Biochemist: The target is a DUF2513 domain-containing protein from Vibrionaceae, possibly just one domain of it: MQIDLEYMAKLCSVFLESDTAMVGLKEFDLAGIEVGSPILNDSFLFHVQLMLDSCLISDINGDNSGLATIGILLNGDGSYRSQNKKFRLTQKGHDFSKSLTNKEILNKLATELKDAPFKLIFDGGQKLLEHYVKKKLDQLLAVE

The starting minibinder is: SNEIERVLDDIDDFMGDFFREIRRMIRNGESEEAMEAAAARFYERLEELYDELEALLAERRAQ

The two are predicted to dock like this:
């Protein structure tokens, strides 16, 4: 399964739009993102595992070691049990989410770096956001 | 300012060239290590362009 950046942008939006410091799995279903039951939705599983592996989400202490951190306990038959655990975007997760909220950056990453390793997608997004900010600064200074 | 806009355009072009290079490396089946090395060289060159841009912006602020 390949990374779906529009899907990741939706996942990030659950954290950004919450009025609580942390979220649980139910917040994703409430936002219209299928978590799945008794089997996890494959896109959800893939992308949240990627976010854990990439240190984009964690518990309050910064633990990102696995699915159990976010309250997912996989059974041997492919089903799962849910614990009511809360988790958050890390600072890296917030930085990445900023690049995805800019629609021009999201579109450029999704078309230009579609099959690239995640590290390059993340770094590319950060560089595009930095460039966007510098262009806006130049525009503001030139208006005088 | 023509100079600042030119440097910004150069950065846009350079980023486009880099993205095309990464896509080429993916098509050719090159390793993640090779792509990360290419990215490191790209980031060094990009920092030089940003240094030039900062100098021009600082010059404008001195007015």
């Amino acid at each position: 399964m390949q990374i779906d950046l529009e899907y990741m942008a939706k996942l990030c939006s659950v954290f950004l739009e919450s009025d609580t410091a942390m979220v649980g799995l139910k917040e994703f279903d409430l936002a219209g993102i299928e978590v799945g039951s008794p089997i996890l939705n494959d896109s959800f599983l893939f992308h949240v595992q990627l976010m854990l592996d990439s240190c984009l989400i964690s518990d309050i202490n910064g633990d990102n070691s696995g699915l159990a951190t976010i309250g997912i306990l996989l059974n041997g038959d492919g089903s799962y049990r849910s614990q009511n655990k809360k988790f958050r975007l890390t600072q890296k997760g917030h930085d990445f989410s900023k690049s995805l909220t800019n629609k021009e950056i999201l579109n450029k990453l999704a078309t230009e770096l579609k099959d690239a390793p995640f590290k390059l997608i993340f770094d590319g997004g950060q560089k595009l956001l930095e460039h966007y900010v510098k262009k806006k600064l130049d525009q503001l200074l030139a208006v005088e | 300012s023509n100079e600042i806009e030119r440097v910004l355009d150069d950065i846009d072009d350079f980023m486009g060239d880099f993205f095309r290079e990464i896509r080429r490396m993916i098509r050719n089946g090159e390793s993640e290590e090779a792509m990360e090395a290419a990215a490191a060289r790209f980031y060094e060159r990009l920092e030089e362009l940003y240094d030039e841009l900062e100098a021009l912006l600082a010059e404008r602020r001195a007015q």

Structural biologist: Every structure and every effect on binding here comes from computation rather than measurement.

Biochemist: What does Tyr43→Glu do, in the binder's second helix?

Structural biologist: Predicted binding is essentially unchanged. The tyrosine lies against the target's Asp123 and Lys127, while glutamate touches only Lys127. The ring seems dispensable in this design, but the starting sequence remains the current lead.

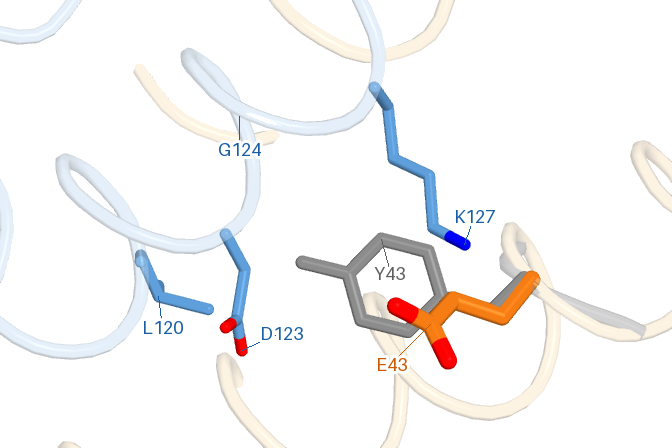
Tyr43→Glu near the target's Asp123 and Lys127, with the old side chain gray, the new one orange and target residues blue. Each close-up shows one of several predicted models, with close polar atoms joined by dashes; a bond that most other predictions lack is treated as absent in the text.

Biochemist: And Arg60→Phe, near the end of that helix?

Structural biologist: It reduces predicted binding. Arginine forms a salt bridge with the target's Asp138 and rests against Leu141. Phenylalanine cannot pair with an acid, a plausible cause, although the mutant's placement is uncertain.

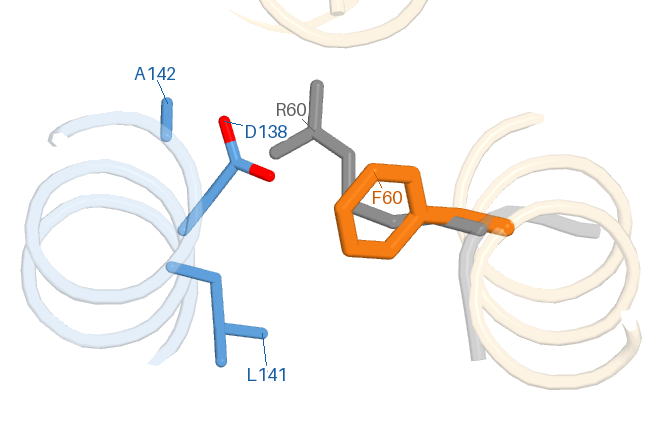
Arg60→Phe beside the target's Asp138, Leu141 and Ala142.

Biochemist: What about Phe19→Lys, in the first helix?

Structural biologist: Predicted binding is reduced, and no reliable complex emerges. The ring sits among the target's Leu113, Leu128, Lys108 and Glu112. A charged amine probably suits those leucines poorly, even with a glutamate nearby.

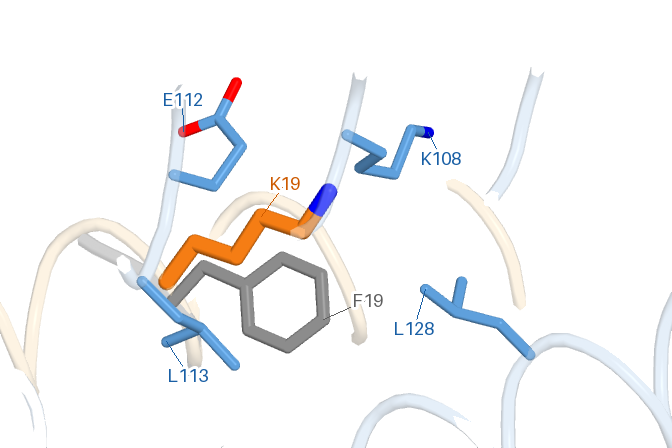
Phe19→Lys, overlaid on the current lead's pose, with the target's Lys108, Glu112, Leu113 and Leu128.

Biochemist: How does Tyr50→Phe fare, in the second helix?

Structural biologist: Predicted binding is improved, making this the current lead. Tyrosine hydrogen-bonds to the backbone of the target's Lys127 and touches Glu130 and Lys134. Phenylalanine gives up that bond and lies against Glu130 and His131. Elsewhere, the binder's Tyr43 gains a hydrogen bond to the target's Gly124 backbone, Leu57 reaches the target's Lys134 and Leu137, and Met15 loses touch with its His131. Removing the hydroxyl may let the helix settle more favorably.

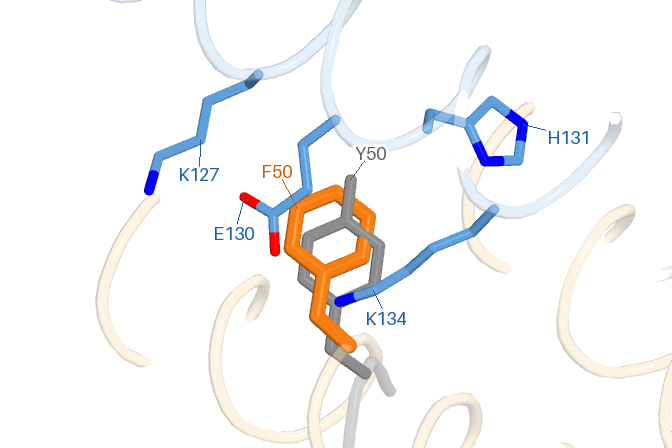
Tyr50→Phe among the target's Lys127, Glu130, His131 and Lys134.

Biochemist: What happens with Phe19→Leu?

Structural biologist: Predicted binding is sharply reduced, with no dependable pose. Leucine is still hydrophobic, but may lack the reach and flat face with which phenylalanine spans the target's Leu113 and Leu128.

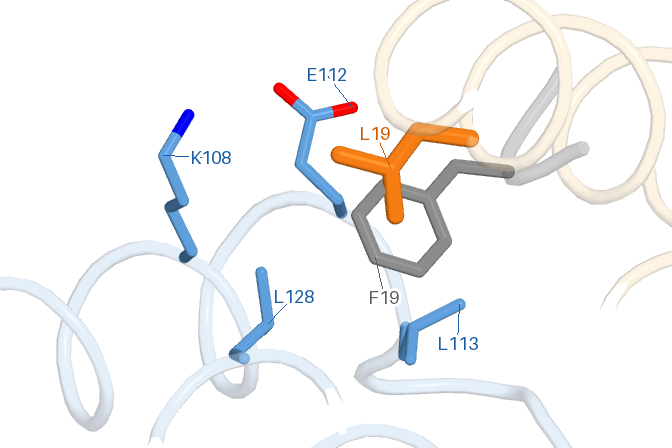
Phe19→Leu with the target's Lys108, Glu112, Leu113 and Leu128.

Biochemist: And Glu32→Arg, early in the second helix?

Structural biologist: This greatly reduces predicted binding and leaves the docking uncertain. Glutamate only leans on Pro117 in a target loop, which hardly explains so large an effect. Positive charge may be unwelcome near this lysine-rich surface.

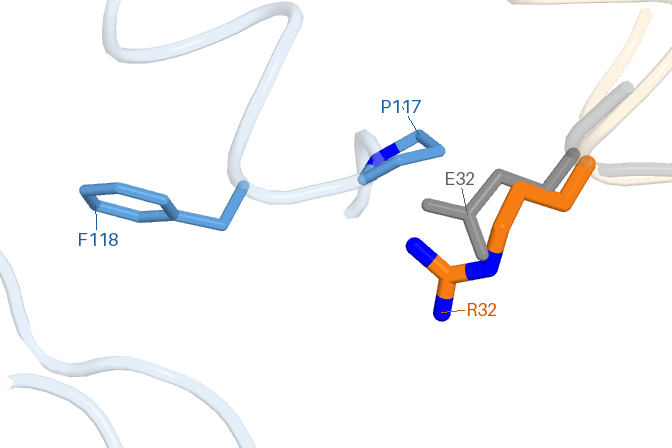
Glu32→Arg near the target's Pro117 and Phe118.

Biochemist: What about Glu36→Arg, one turn along?

Structural biologist: Predicted binding is much reduced. Glutamate lies against the target's Lys119, so arginine would bring like charges together. That remains an inference, because the mutant cannot be placed reliably.

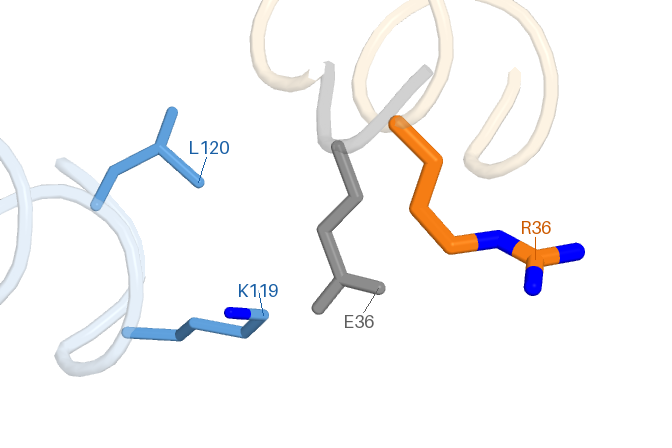
Glu36→Arg, overlaid on the current lead's pose, beside the target's Lys119 and Leu120.

Biochemist: How about Ile22→Gln, in the first helix?

Structural biologist: Predicted binding is strongly reduced, and the pose is doubtful. Isoleucine nestles against the target's Leu113 and Leu120, which would offer a polar amide little in return for the water it sheds.

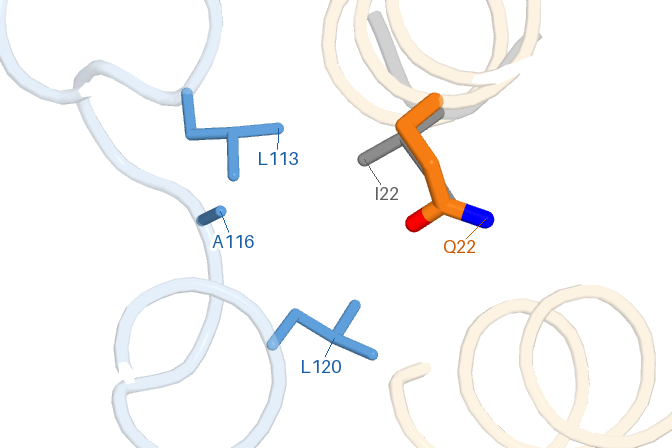
Ile22→Gln among the target's Leu113, Ala116 and Leu120.

Biochemist: What does Glu32→Asp do?

Structural biologist: It leaves predicted binding about unchanged and is not kept. Aspartate still touches the target's Pro117, while the binder's Glu47 gains a salt bridge to the target's Lys127 but also nears the like-charged Glu130. Either acid serves at position 32, consistent with charge mattering more than exact length.

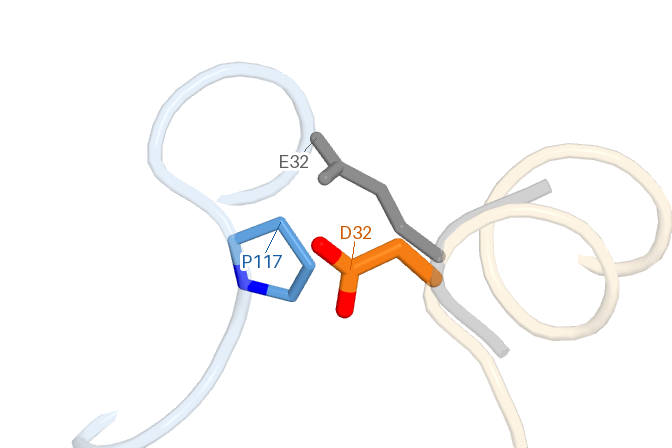
Glu32→Asp beside the target's Pro117.

Biochemist: And Met15→Phe, in the first helix?

Structural biologist: Predicted binding is greatly improved, so this mutant, which retains Phe50, becomes the current lead. Methionine touches the target's Lys127 and Leu128; phenylalanine keeps those contacts and also reaches His131. A broad, rigid ring probably fills the space between the lysine's hydrocarbon stem, the leucine and the histidine more completely.

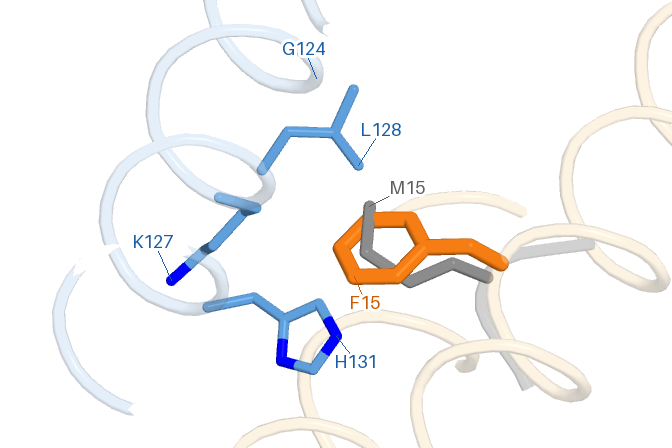
Met15→Phe with the target's Gly124, Lys127, Leu128 and His131.

Biochemist: What follows from Phe15→Gln?

Structural biologist: Predicted binding is severely reduced. Glutamine only grazes the target's Lys127, Leu128 and His131, and the binder's Asp12 loses its salt bridge to the target's Lys135. A slimmer, polar side chain apparently cannot stand in for the ring.

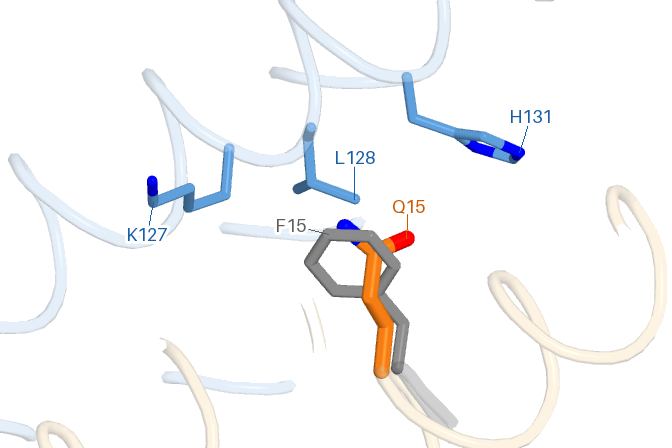
Phe15→Gln facing the target's Lys127, Leu128 and His131.

Biochemist: How does Met35→Asp do, in the second helix?

Structural biologist: It heavily reduces predicted binding, and no trustworthy arrangement is found. Methionine covers the target's Pro117, a nonpolar contact that a short, charged side chain is unlikely to replace.

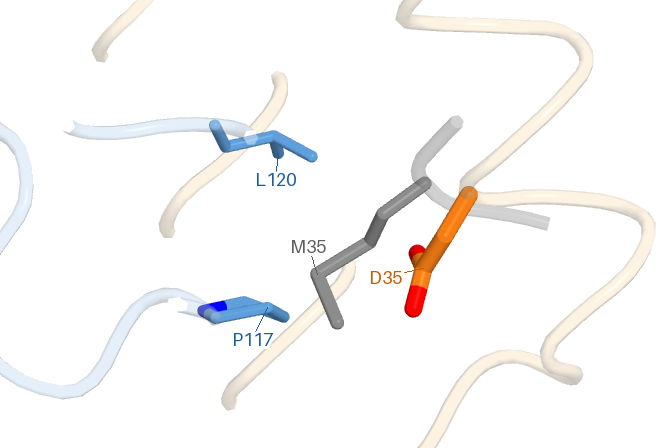
Met35→Asp, overlaid on the current lead's pose, near the target's Pro117 and Leu120.

Biochemist: What about Phe19→Tyr?

Structural biologist: Predicted binding is reduced. Tyrosine keeps the contacts with the target's Glu112 and Leu113 but loses Leu128, perhaps because the hydroxyl shifts the ring. Taken with lysine and leucine, this suggests a site fitted to a plain aromatic ring.

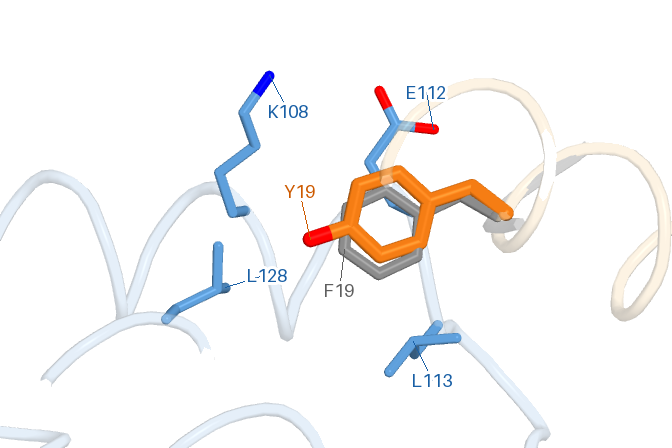
Phe19→Tyr with the target's Lys108, Glu112, Leu113 and Leu128.

Biochemist: And Phe15→Glu?

Structural biologist: Predicted binding is drastically reduced, with the binder's position unresolved. The ring's fit against the target's Lys127, Leu128 and His131 is presumably lost, and nearby lysines do not seem to compensate. As with glutamine, nonpolar bulk appears to be what is missing.

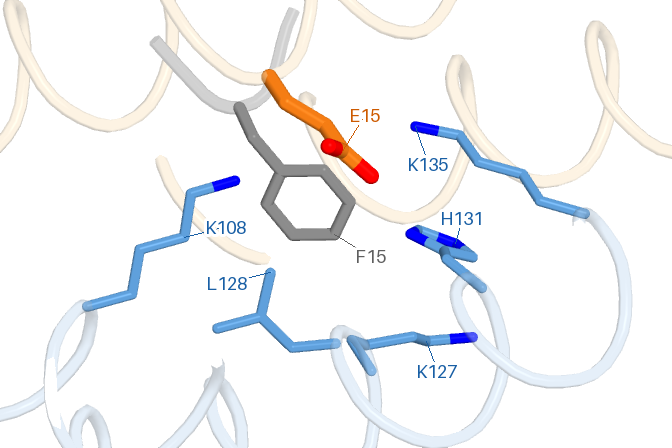
Phe15→Glu amid the target's Lys108, Lys127, Leu128, His131 and Lys135.

Biochemist: What comes of Leu57→Ile, late in the second helix?

Structural biologist: Predicted binding is practically unchanged, and the current lead stands. Leucine rests on the target's Leu137 and Asp138, whereas isoleucine just brushes Asp138 and Leu141. The binder's Glu5 also moves away from the like-charged Asp138, which might offset the looser fit.

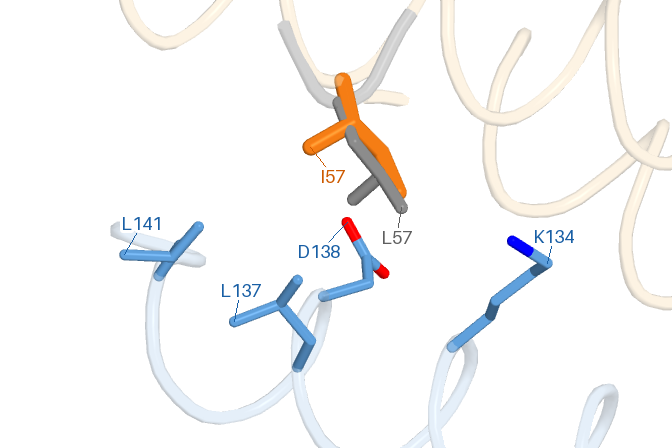
Leu57→Ile near the target's Lys134, Leu137, Asp138 and Leu141.

Biochemist: How about Glu54→Asp, a turn earlier?

Structural biologist: This improves predicted binding and joins Phe15 and Phe50 in the current lead. Both acids form a salt bridge with the target's Lys134, and the shorter one may hold it with less flexibility. The binder's Glu5 again leaves the target's Asp138, but that brought no net gain with Ile57, so the contacts do not fully explain the result.

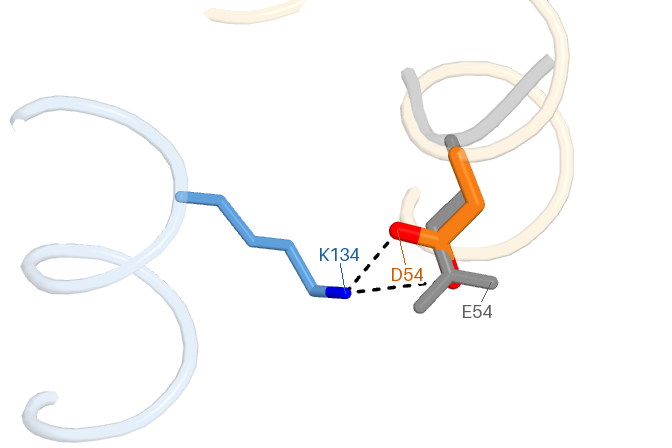
Glu54→Asp beside the target's Lys134.

Biochemist: What does Glu47→Asp do, midway along that helix?

Structural biologist: Predicted binding is effectively unchanged, so glutamate stays. Either acid pairs with the target's Lys127 while sitting near its Glu130, so attraction and repulsion both persist. The binder's Glu36 gains contact with the target's Leu120, to no clear benefit.

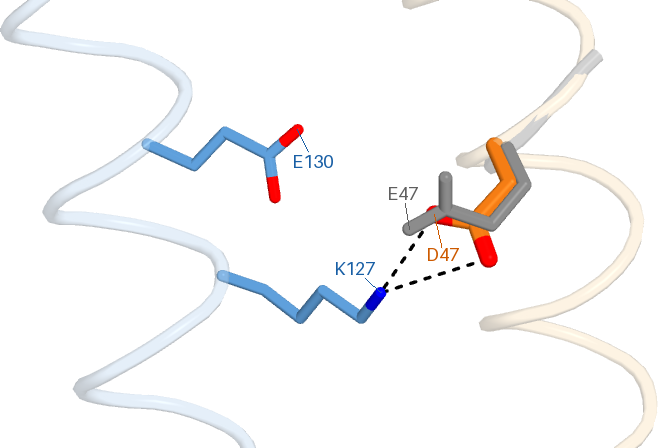
Glu47→Asp with the target's Lys127 and Glu130.

Biochemist: And its neighbor, Leu46→Trp?

Structural biologist: Predicted binding is reduced. Tryptophan, like leucine, lies against the target's Lys127, so its bulk finds no new partner. The binder's Leu8 gains the target's His131, but Arg60 loses contact with Ala142 on the target, and Glu5 returns toward its Asp138. The large ring may nudge the binder out of position.

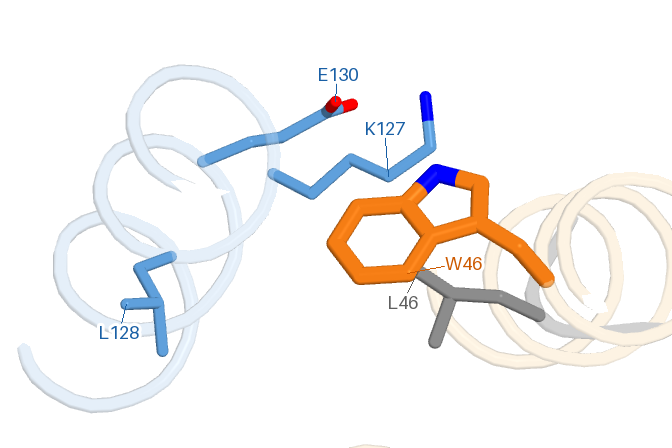
Leu46→Trp near the target's Lys127, Leu128 and Glu130.

Biochemist: Which design comes out best overall?

Structural biologist: The one combining the substitutions Met15→Phe, Tyr50→Phe and Glu54→Asp. Its predicted binding is greatly improved over the start, and its interface is modelled with confidence. The sequence is: SNEIERVLDDIDDFFGDFFREIRRMIRNGESEEAMEAAAARFYERLEELFDELDALLAERRAQ

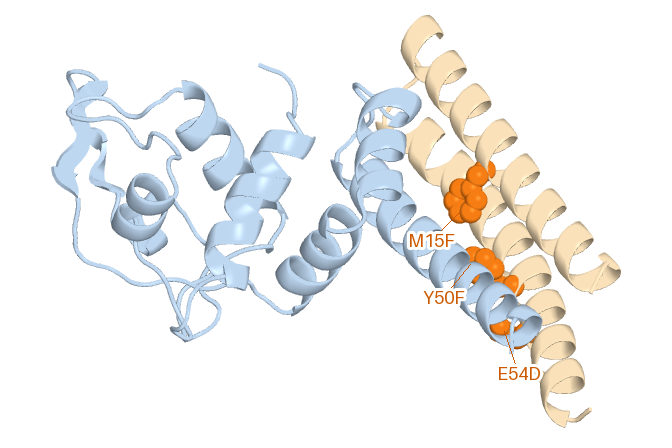
The final complex, with the target pale blue, the binder pale orange and side chains that differ from the start as orange spheres.

Biochemist: So what does this target want from a binder?

Structural biologist: The predictions favor a nonpolar center with matched charges around it. On the binder's first helix, that means Phe15 against the target's Lys127, Leu128 and His131, Phe19 across its Leu113 and Leu128, and Ile22 against its Leu113 and Leu120. On the second, they favor Met35 over the target's Pro117 and Phe50 beside its His131.

Around these, they favor acids at binder positions 32 and 36, Asp54 paired with the target's Lys134, and Arg60 with its Asp138. Binder positions 43, 47 and 57 tolerate the replacements tried. The predictions argue against polar or charged side chains at 15, 19, 22 and 35, leucine at 19, a hydroxyl on the rings at 19 and 50, arginine at 32 or 36, tryptophan at 46, and phenylalanine at 60.